# Mutating a nanobody against the peptidase domain of mouse BMP1

The target, the peptidase M12A domain of mouse bone morphogenetic protein 1: AATSRPERVWPDGVIPFVIGGNFTGSQRAVFRQAMRHWEKHTCVTFLERTDEDSYIVFTYRPCGCCSYVGRRGGGPQAISIGKNCDKFGIVVHELGHVIGFWHEHTRPDRDRHVSIVRENIQPGQEYNFLKMEVQEVESLGETYDFDSIMHYARNTFSRGIFLDTIVPKYEVNGVKPSIGQRTRLSKGDIAQARKLYKCP

The starting binder, a 117-residue nanobody: EVQLVESGGGLVQPGGSLTLSCAASGFTIKDLLLAWYRQAPGKKRELVAYIYTSGKTDYMKSVKGRFTISRDNAKNSVYLQMNSLRAEDTAVYYCAAIDRPINQPYWGQGTLVTVSS

Modelled complex:
Amino acid sequence: AATSRPERVWPDGVIPFVIGGNFTGSQRAVFRQAMRHWEKHTCVTFLERTDEDSYIVFTYRPCGCCSYVGRRGGGPQAISIGKNCDKFGIVVHELGHVIGFWHEHTRPDRDRHVSIVRENIQPGQEYNFLKMEVQEVESLGETYDFDSIMHYARNTFSRGIFLDTIVPKYEVNGVKPSIGQRTRLSKGDIAQARKLYKCP
Amino acid sequence: EVQLVESGGGLVQPGGSLTLSCAASGFTIKDLLLAWYRQAPGKKRELVAYIYTSGKTDYMKSVKGRFTISRDNAKNSVYLQMNSLRAEDTAVYYCAAIDRPINQPYWGQGTLVTVSS
Repeated sequence: AATSRPERVWPDGVIPFVIGGNFTGSQRAVFRQAMRHWEKHTCVTFLERTDEDSYIVFTYRPCGCCSYVGRRGGGPQAISIGKNCDKFGIVVHELGHVIGFWHEHTRPDRDRHVSIVRENIQPGQEYNFLKMEVQEVESLGETYDFDSIMHYARNTFSRGIFLDTIVPKYEVNGVKPSIGQRTRLSKGDIAQARKLYKCP
Repeated sequence: EVQLVESGGGLVQPGGSLTLSCAASGFTIKDLLLAWYRQAPGKKRELVAYIYTSGKTDYMKSVKGRFTISRDNAKNSVYLQMNSLRAEDTAVYYCAAIDRPINQPYWGQGTLVTVSS
């Protein structure tokens, strides 16, 4: 779900970056592969920072991954990578936040497409399932994308691995859609990013 | 120093009213999702109410119609008006501020509310 705020869109699609310390060479290679994946499919460009005021910093954290959605402005912003979230598809997901995307299941229209199973959500984690307000999201004419790299998995923040927190409401071509893939950008992800950045 | 400080807790009779306040310092709440949670003795922390940056609110079923969350961005504060209090409302109440773009919660230290005759 794309940000509706133009100030959160990176000017000219250029995102300056720094890779912080405390990463292995293998991890650094994954970060560069994830950045190239976005560059291959969109007009977004990642550049080694020199003197730009606003830039992202790949920052090690021992637990969890988090990233500011879109451009914060006025200084560095972390893209936080932990031990268990340094895989290619998860880094692509975090870069999706940096580029300006909210989680797909927080779309204002999500209730037409998925059910939230609130009783299965870990206590204290309910805020992760609240919809974004209409004025914060711009869908850019794109339909709800179950295959989005920004979509939660069926059991994200669940009390147990076999308890769903998100359930698709209908079948597509006779099959309930899978959610939570972290392999690559979906067609919908690519289309939204190209529209958000007005790619030629 | 970033802080959320709750106040206004205390002992109150069933059917009574109480107003909780939460003041933020070291950051501005204007662009944050604000919430109240509570934790009863021996129980897990549970969501009570949320208020969006727009002022739109949501409540857990058991408090809907009795509790009102509000925000005052100029005073950098969030409030919980609690009416028609019941014994099961006894808990430590925590305010939280969630920075939606980074998805990071800030938590207060809590204020105790005891509802008993």

Numbering is sequential along each chain and follows no antibody scheme. None of these binders was made or assayed; structures and outcomes alike were computed.

In the starting model, the binder's CDR3 lay against target residues R8, C66 to V69, W102, Y127, N128 and L130. CDR2 met the target's loop from L130 to E133, and the framework leaned on target P123, G124 and E126. Each candidate was built from the running best and compared with it.

1. N103T+Q104Y changed two neighbours in CDR3. Binder N103 had hydrogen-bonded to target N128, while Q104 only grazed target C66. Computed binding went down sharply, and the starting design remained the running best. The new binder could not be placed reliably, so its contacts offered no explanation. Threonine may have been too short to replace the asparagine, or tyrosine too bulky for its position.

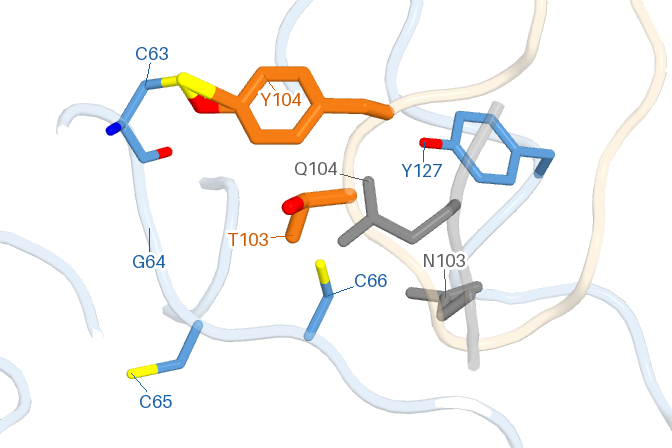
N103T+Q104Y near target C63 to C66 and Y127, with the old binder laid onto the new pose, old side chains in gray, new ones in orange and target residues in blue. In every panel, a dashed line is a polar contact in that particular model; some don't hold up in repeat predictions, and the text doesn't count them.

2. K56R+P101D paired a CDR2 lysine that brushed target E133 with a CDR3 proline that sat against target R8, Y68 and W102. The candidate ranked lower and was dropped. R56 formed a salt bridge with target E133, and D101 formed one with target R8 while keeping the proline's backbone hydrogen bond to target V69. However, binder positions 100 and 101 both came off target W102, and binder T53 lost its hydrogen bond to E133. The new charge pairs may not have repaid those losses.

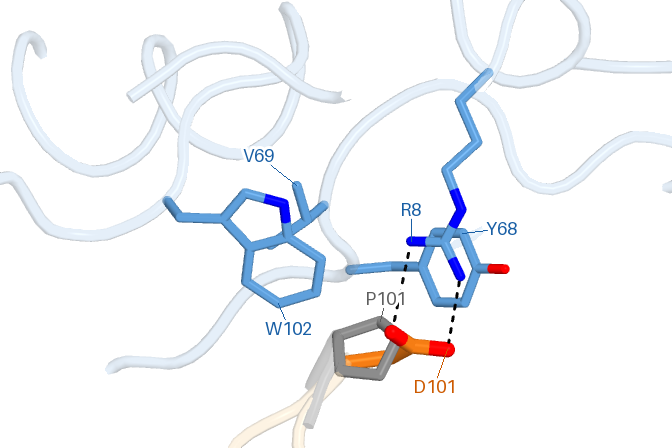
P101D with target R8, Y68, V69 and W102.

3. T53P+P101D combined the same aspartate with a mutation of the CDR2 threonine that hydrogen-bonded to target E133. Computed binding was essentially unchanged, and neither mutation was kept. D101 again paired with target R8 and left W102, and P53 hardly reached target E133, although the backbone of binder S54 now bonded to it. Aspartate at 101 was thus tolerable in this pairing, so it could not simply be blamed for the previous result.

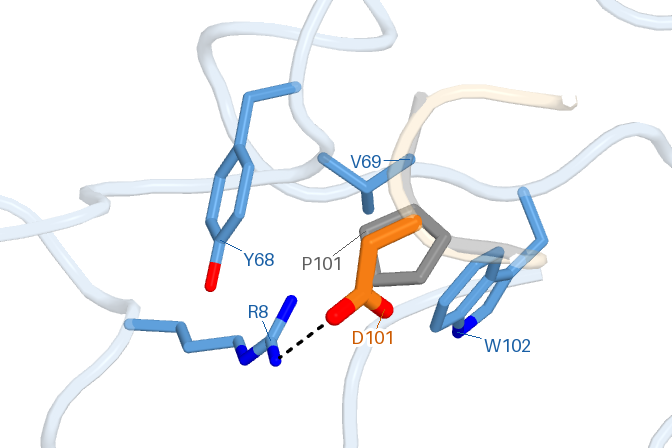
P101D in candidate 3, beside target R8, Y68, V69 and W102.

4. P101L+N103E replaced the proline lying against target R8, Y68 and W102 and the asparagine bonded to target N128. The modelled interaction probably got weaker, and the running best stood. Leucine retained the proline's partners, but E103 gave up the bond to N128 and made a backbone hydrogen bond with target Y127. Exchanging a neutral amide for a longer, charged side chain was a plausible cost, though the leucine may have contributed.

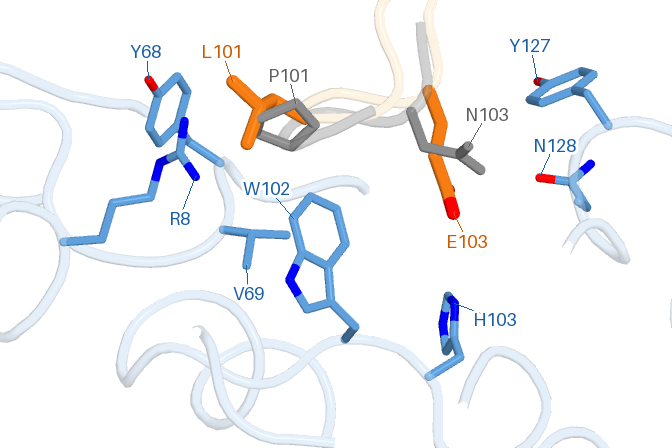
P101L+N103E among target R8, Y68, W102, Y127 and N128.

5. K56T, on its own, shortened the CDR2 lysine at the edge of target E133. It ranked about level and was not carried forward. T56 gained a hydrogen bond to E133 as binder T53 lost its own, which suggested that the glutamate had merely traded donors.

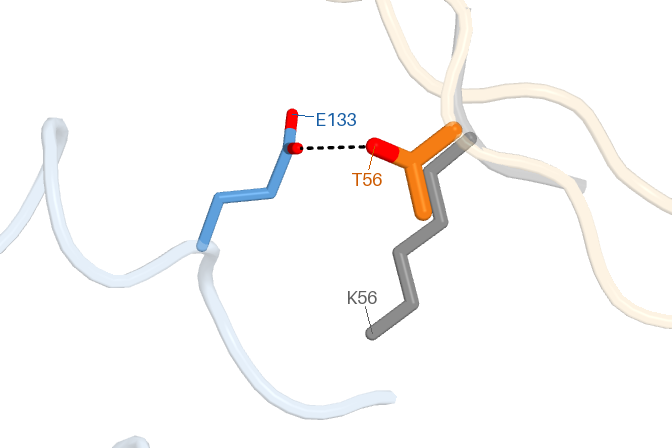
K56T beside target E133.

6. I102M+P105A altered two nonpolar CDR3 residues: I102 had covered target C66, S67 and Y68, and P105 had rested on target Y127. Computed binding went up slightly, making this the running best. M102 retained only Y68, A105 still met Y127, and binder framework residue W107 settled against target G124. Removing the proline ring may have let the end of CDR3 adjust, but neither mutation was tried alone.

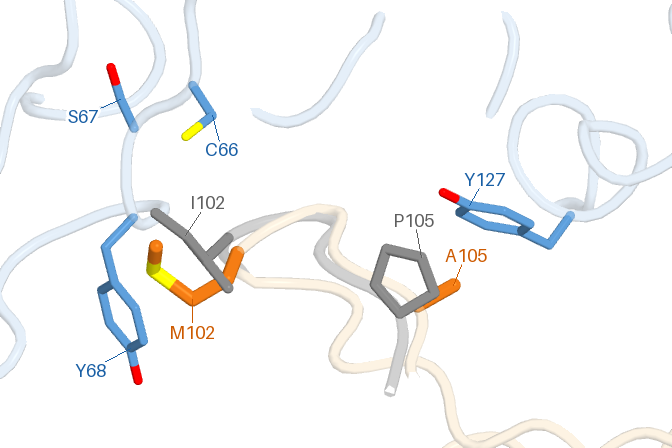
I102M+P105A with target C66, S67, Y68 and Y127.

7. L32K+M102I changed a CDR1 leucine with no lasting target contact and returned the methionine on target Y68 to isoleucine. The pair was predicted to stabilize the complex, and the running best became the start with L32K+P105A. The branched isoleucine recovered target C66 and S67, while K32 found no steady partner. A closer fit along that loop may have helped, as might an indirect effect of the lysine; the two could not be separated.

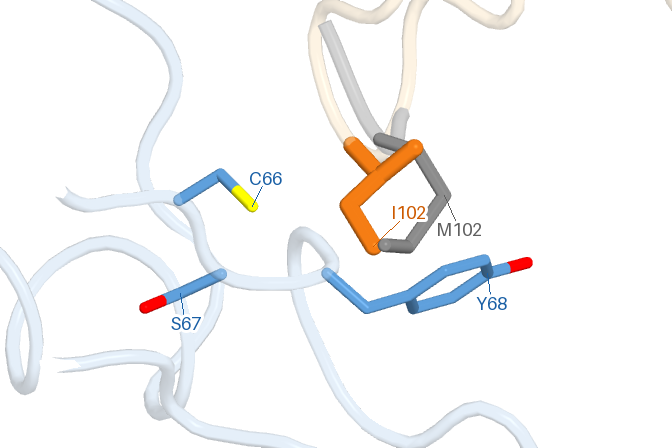
M102I against target C66, S67 and Y68.

8. P101L+N103W put larger side chains where the proline met target R8, Y68 and W102 and the asparagine bonded to target N128. The modelled interaction got much weaker, and both mutations were discarded. L101 kept the proline's contacts. W103 lay against target H103 and N128 without the hydrogen bond, and binder R100 and I102 lost contact with target W102 and C66, respectively. The added bulk may have unsettled CDR3 while removing a useful polar contact.

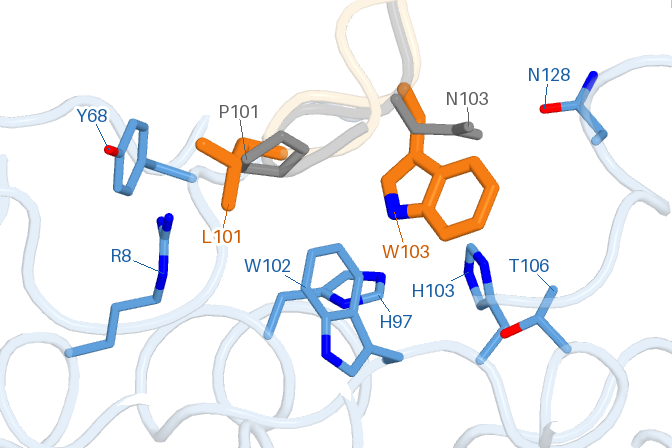
P101L+N103W among target R8, Y68, W102, H103 and N128.

9. K56T+I102M revisited the lysine near target E133 and the isoleucine spanning target C66 to Y68. Computed binding held about steady, leaving the running best in place. This time T56 only skimmed E133, and M102 again kept just Y68. Binder N103 lost its bond to target N128, but binder L33, Y52 and R100 gained contacts at target L130 and K131, which perhaps compensated.

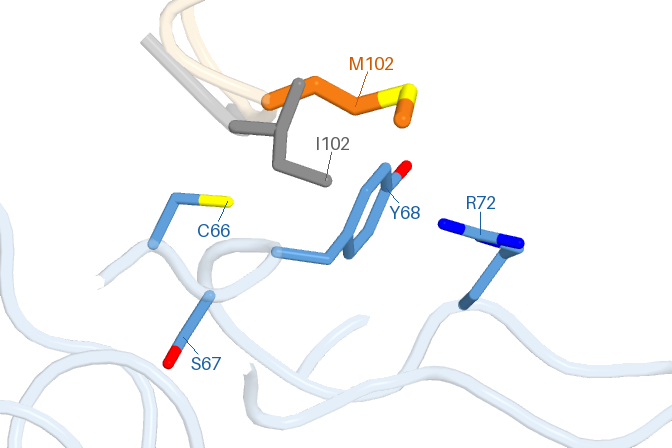
I102M with target C66, S67, Y68 and R72.

10. R100V+I102T changed the CDR3 arginine that lay on target W102 and hydrogen-bonded to the backbone of target L130, along with the isoleucine on target C66 to Y68. It ranked far lower and was set aside. V100 touched target W102 and M132, but its side chain could donate no hydrogen bond. The smaller, polar T102 kept only Y68, and binder P101 came away from target W102. Since methionine at 102 had shed the same contacts without an evident penalty, losing the arginine was the likelier cause, though it was not isolated.

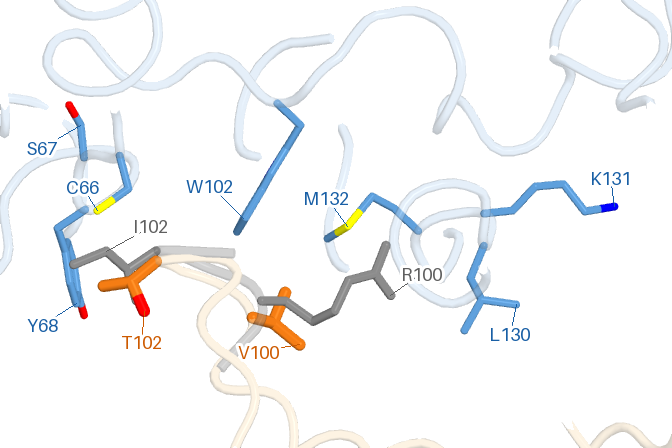
R100V+I102T with target C66 to Y68, W102 and L130 to M132.

11. Y50W enlarged the CDR2 aromatic residue resting on target L130. It was expected to help slightly and joined the running best. W50 rested on the same leucine, while binder I102 slipped off target C66. No new contact explained the gain, but the broader indole ring may have covered the leucine more fully.

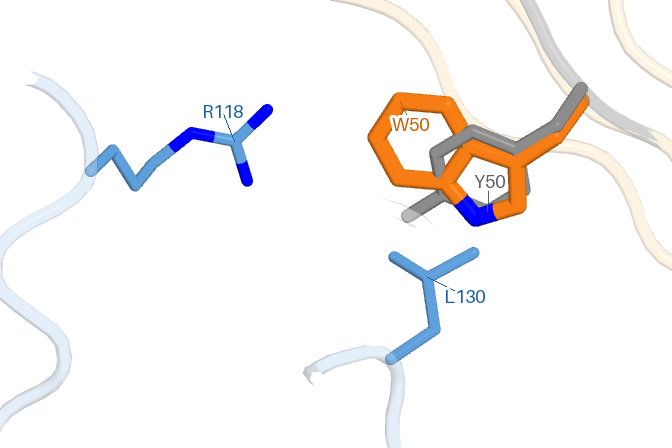
Y50W near target R118 and L130.

12. W50E exchanged that ring on target L130 for a carboxylate. It was predicted to destabilize the complex severely, so tryptophan stayed. E50 scarcely reached L130, and the framework contacts shifted: binder Y37 lost target G124 and E126, and binder K44 moved from target P123 to R118 and E119. As a single mutation, this was good evidence that position 50 favored a large, mostly nonpolar surface against the leucine.

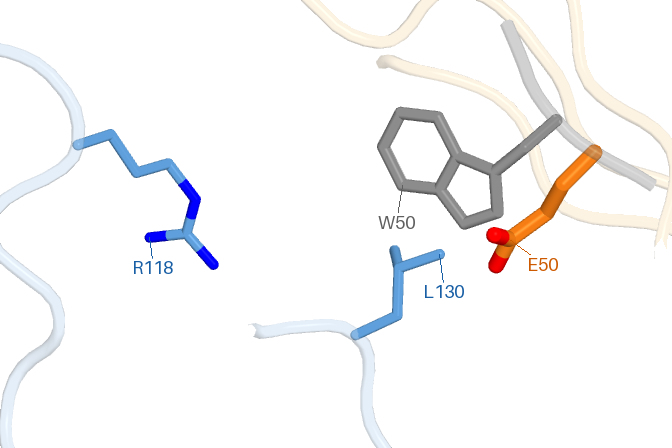
W50E near target R118 and L130.

13. I29L+I102M changed a CDR1 residue with no persistent target partner and the isoleucine then touching target S67 and Y68. The modelled interaction was about as strong as before, and neither mutation was retained. M102 once more met only Y68, and L29 made no lasting contact. Binder W107 left target G124 while W50 gained target R118, among other small shifts that may have cancelled out.

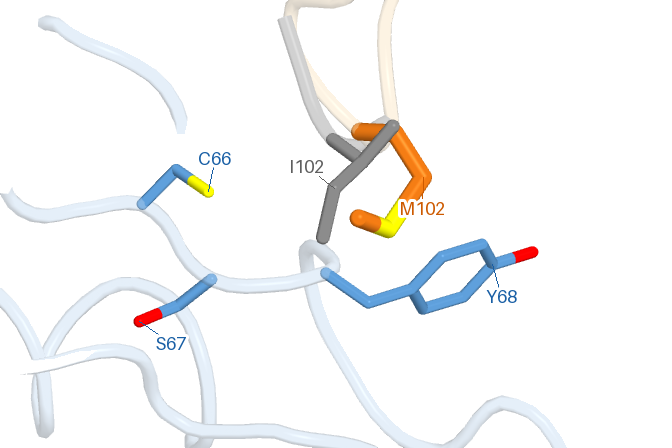
I102M beside target C66, S67 and Y68.

14. P101F+N103F substituted phenylalanine for both the proline on target R8, Y68 and W102 and the asparagine bonded to target N128. Computed binding went down, and the running best was unchanged. F101 preserved the proline's contacts, whereas F103 left N128 for target V69, H97, W102 and H103. The extra packing apparently did not offset the lost hydrogen bond or the lost rigidity of the proline.

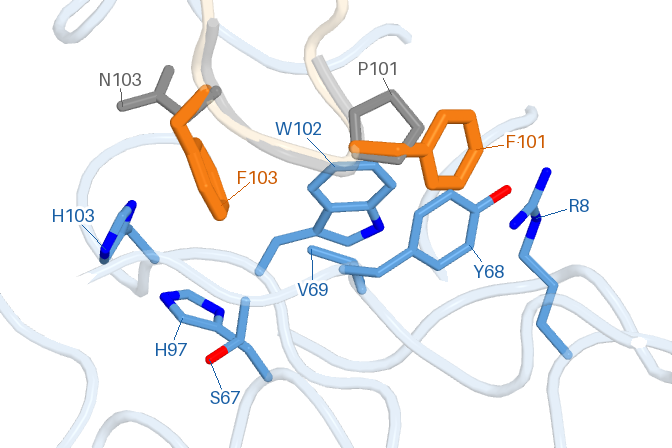
P101F+N103F among target R8, Y68, V69, H97, W102 and H103.

The best design overall was candidate 11, carrying L32K+Y50W+P105A. It ranked far higher than the start, and its interface was predicted with confidence.

Its sequence: EVQLVESGGGLVQPGGSLTLSCAASGFTIKDKLLAWYRQAPGKKRELVAWIYTSGKTDYMKSVKGRFTISRDNAKNSVYLQMNSLRAEDTAVYYCAAIDRPINQAYWGQGTLVTVSS

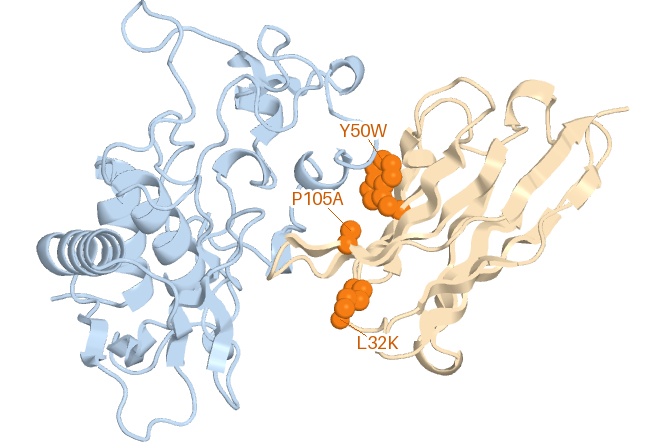
The final complex, with the target in pale blue, the binder in pale orange and the side chains of L32K+Y50W+P105A as orange spheres.

Against this target, the predictions favored an aromatic residue at binder position 50 to cover target L130, with tryptophan slightly ahead of tyrosine. Nearby, binder Y52 and the small hydrogen-bond donor S54 met target E133, while framework residues Y37, K44, L47 and W107 lay along target P123 to E126.

In CDR3, they favored arginine at 100 to reach the backbone of target L130 and K131, proline at 101 against target R8, Y68 and W102, and asparagine at 103 facing target N128. Position 102 accepted either isoleucine or methionine on target Y68, and alanine at 105 sufficed on target Y127. These preferences, like that for lysine at 32 in CDR1, rested on paired mutations.

The predictions argued against glutamate at 50, against shrinking 100 and 102 together, and against replacing N103, since every candidate that did so ranked lower or probably lower. New salt bridges or extra aromatic packing did not raise computed binding when they came at the expense of existing contacts.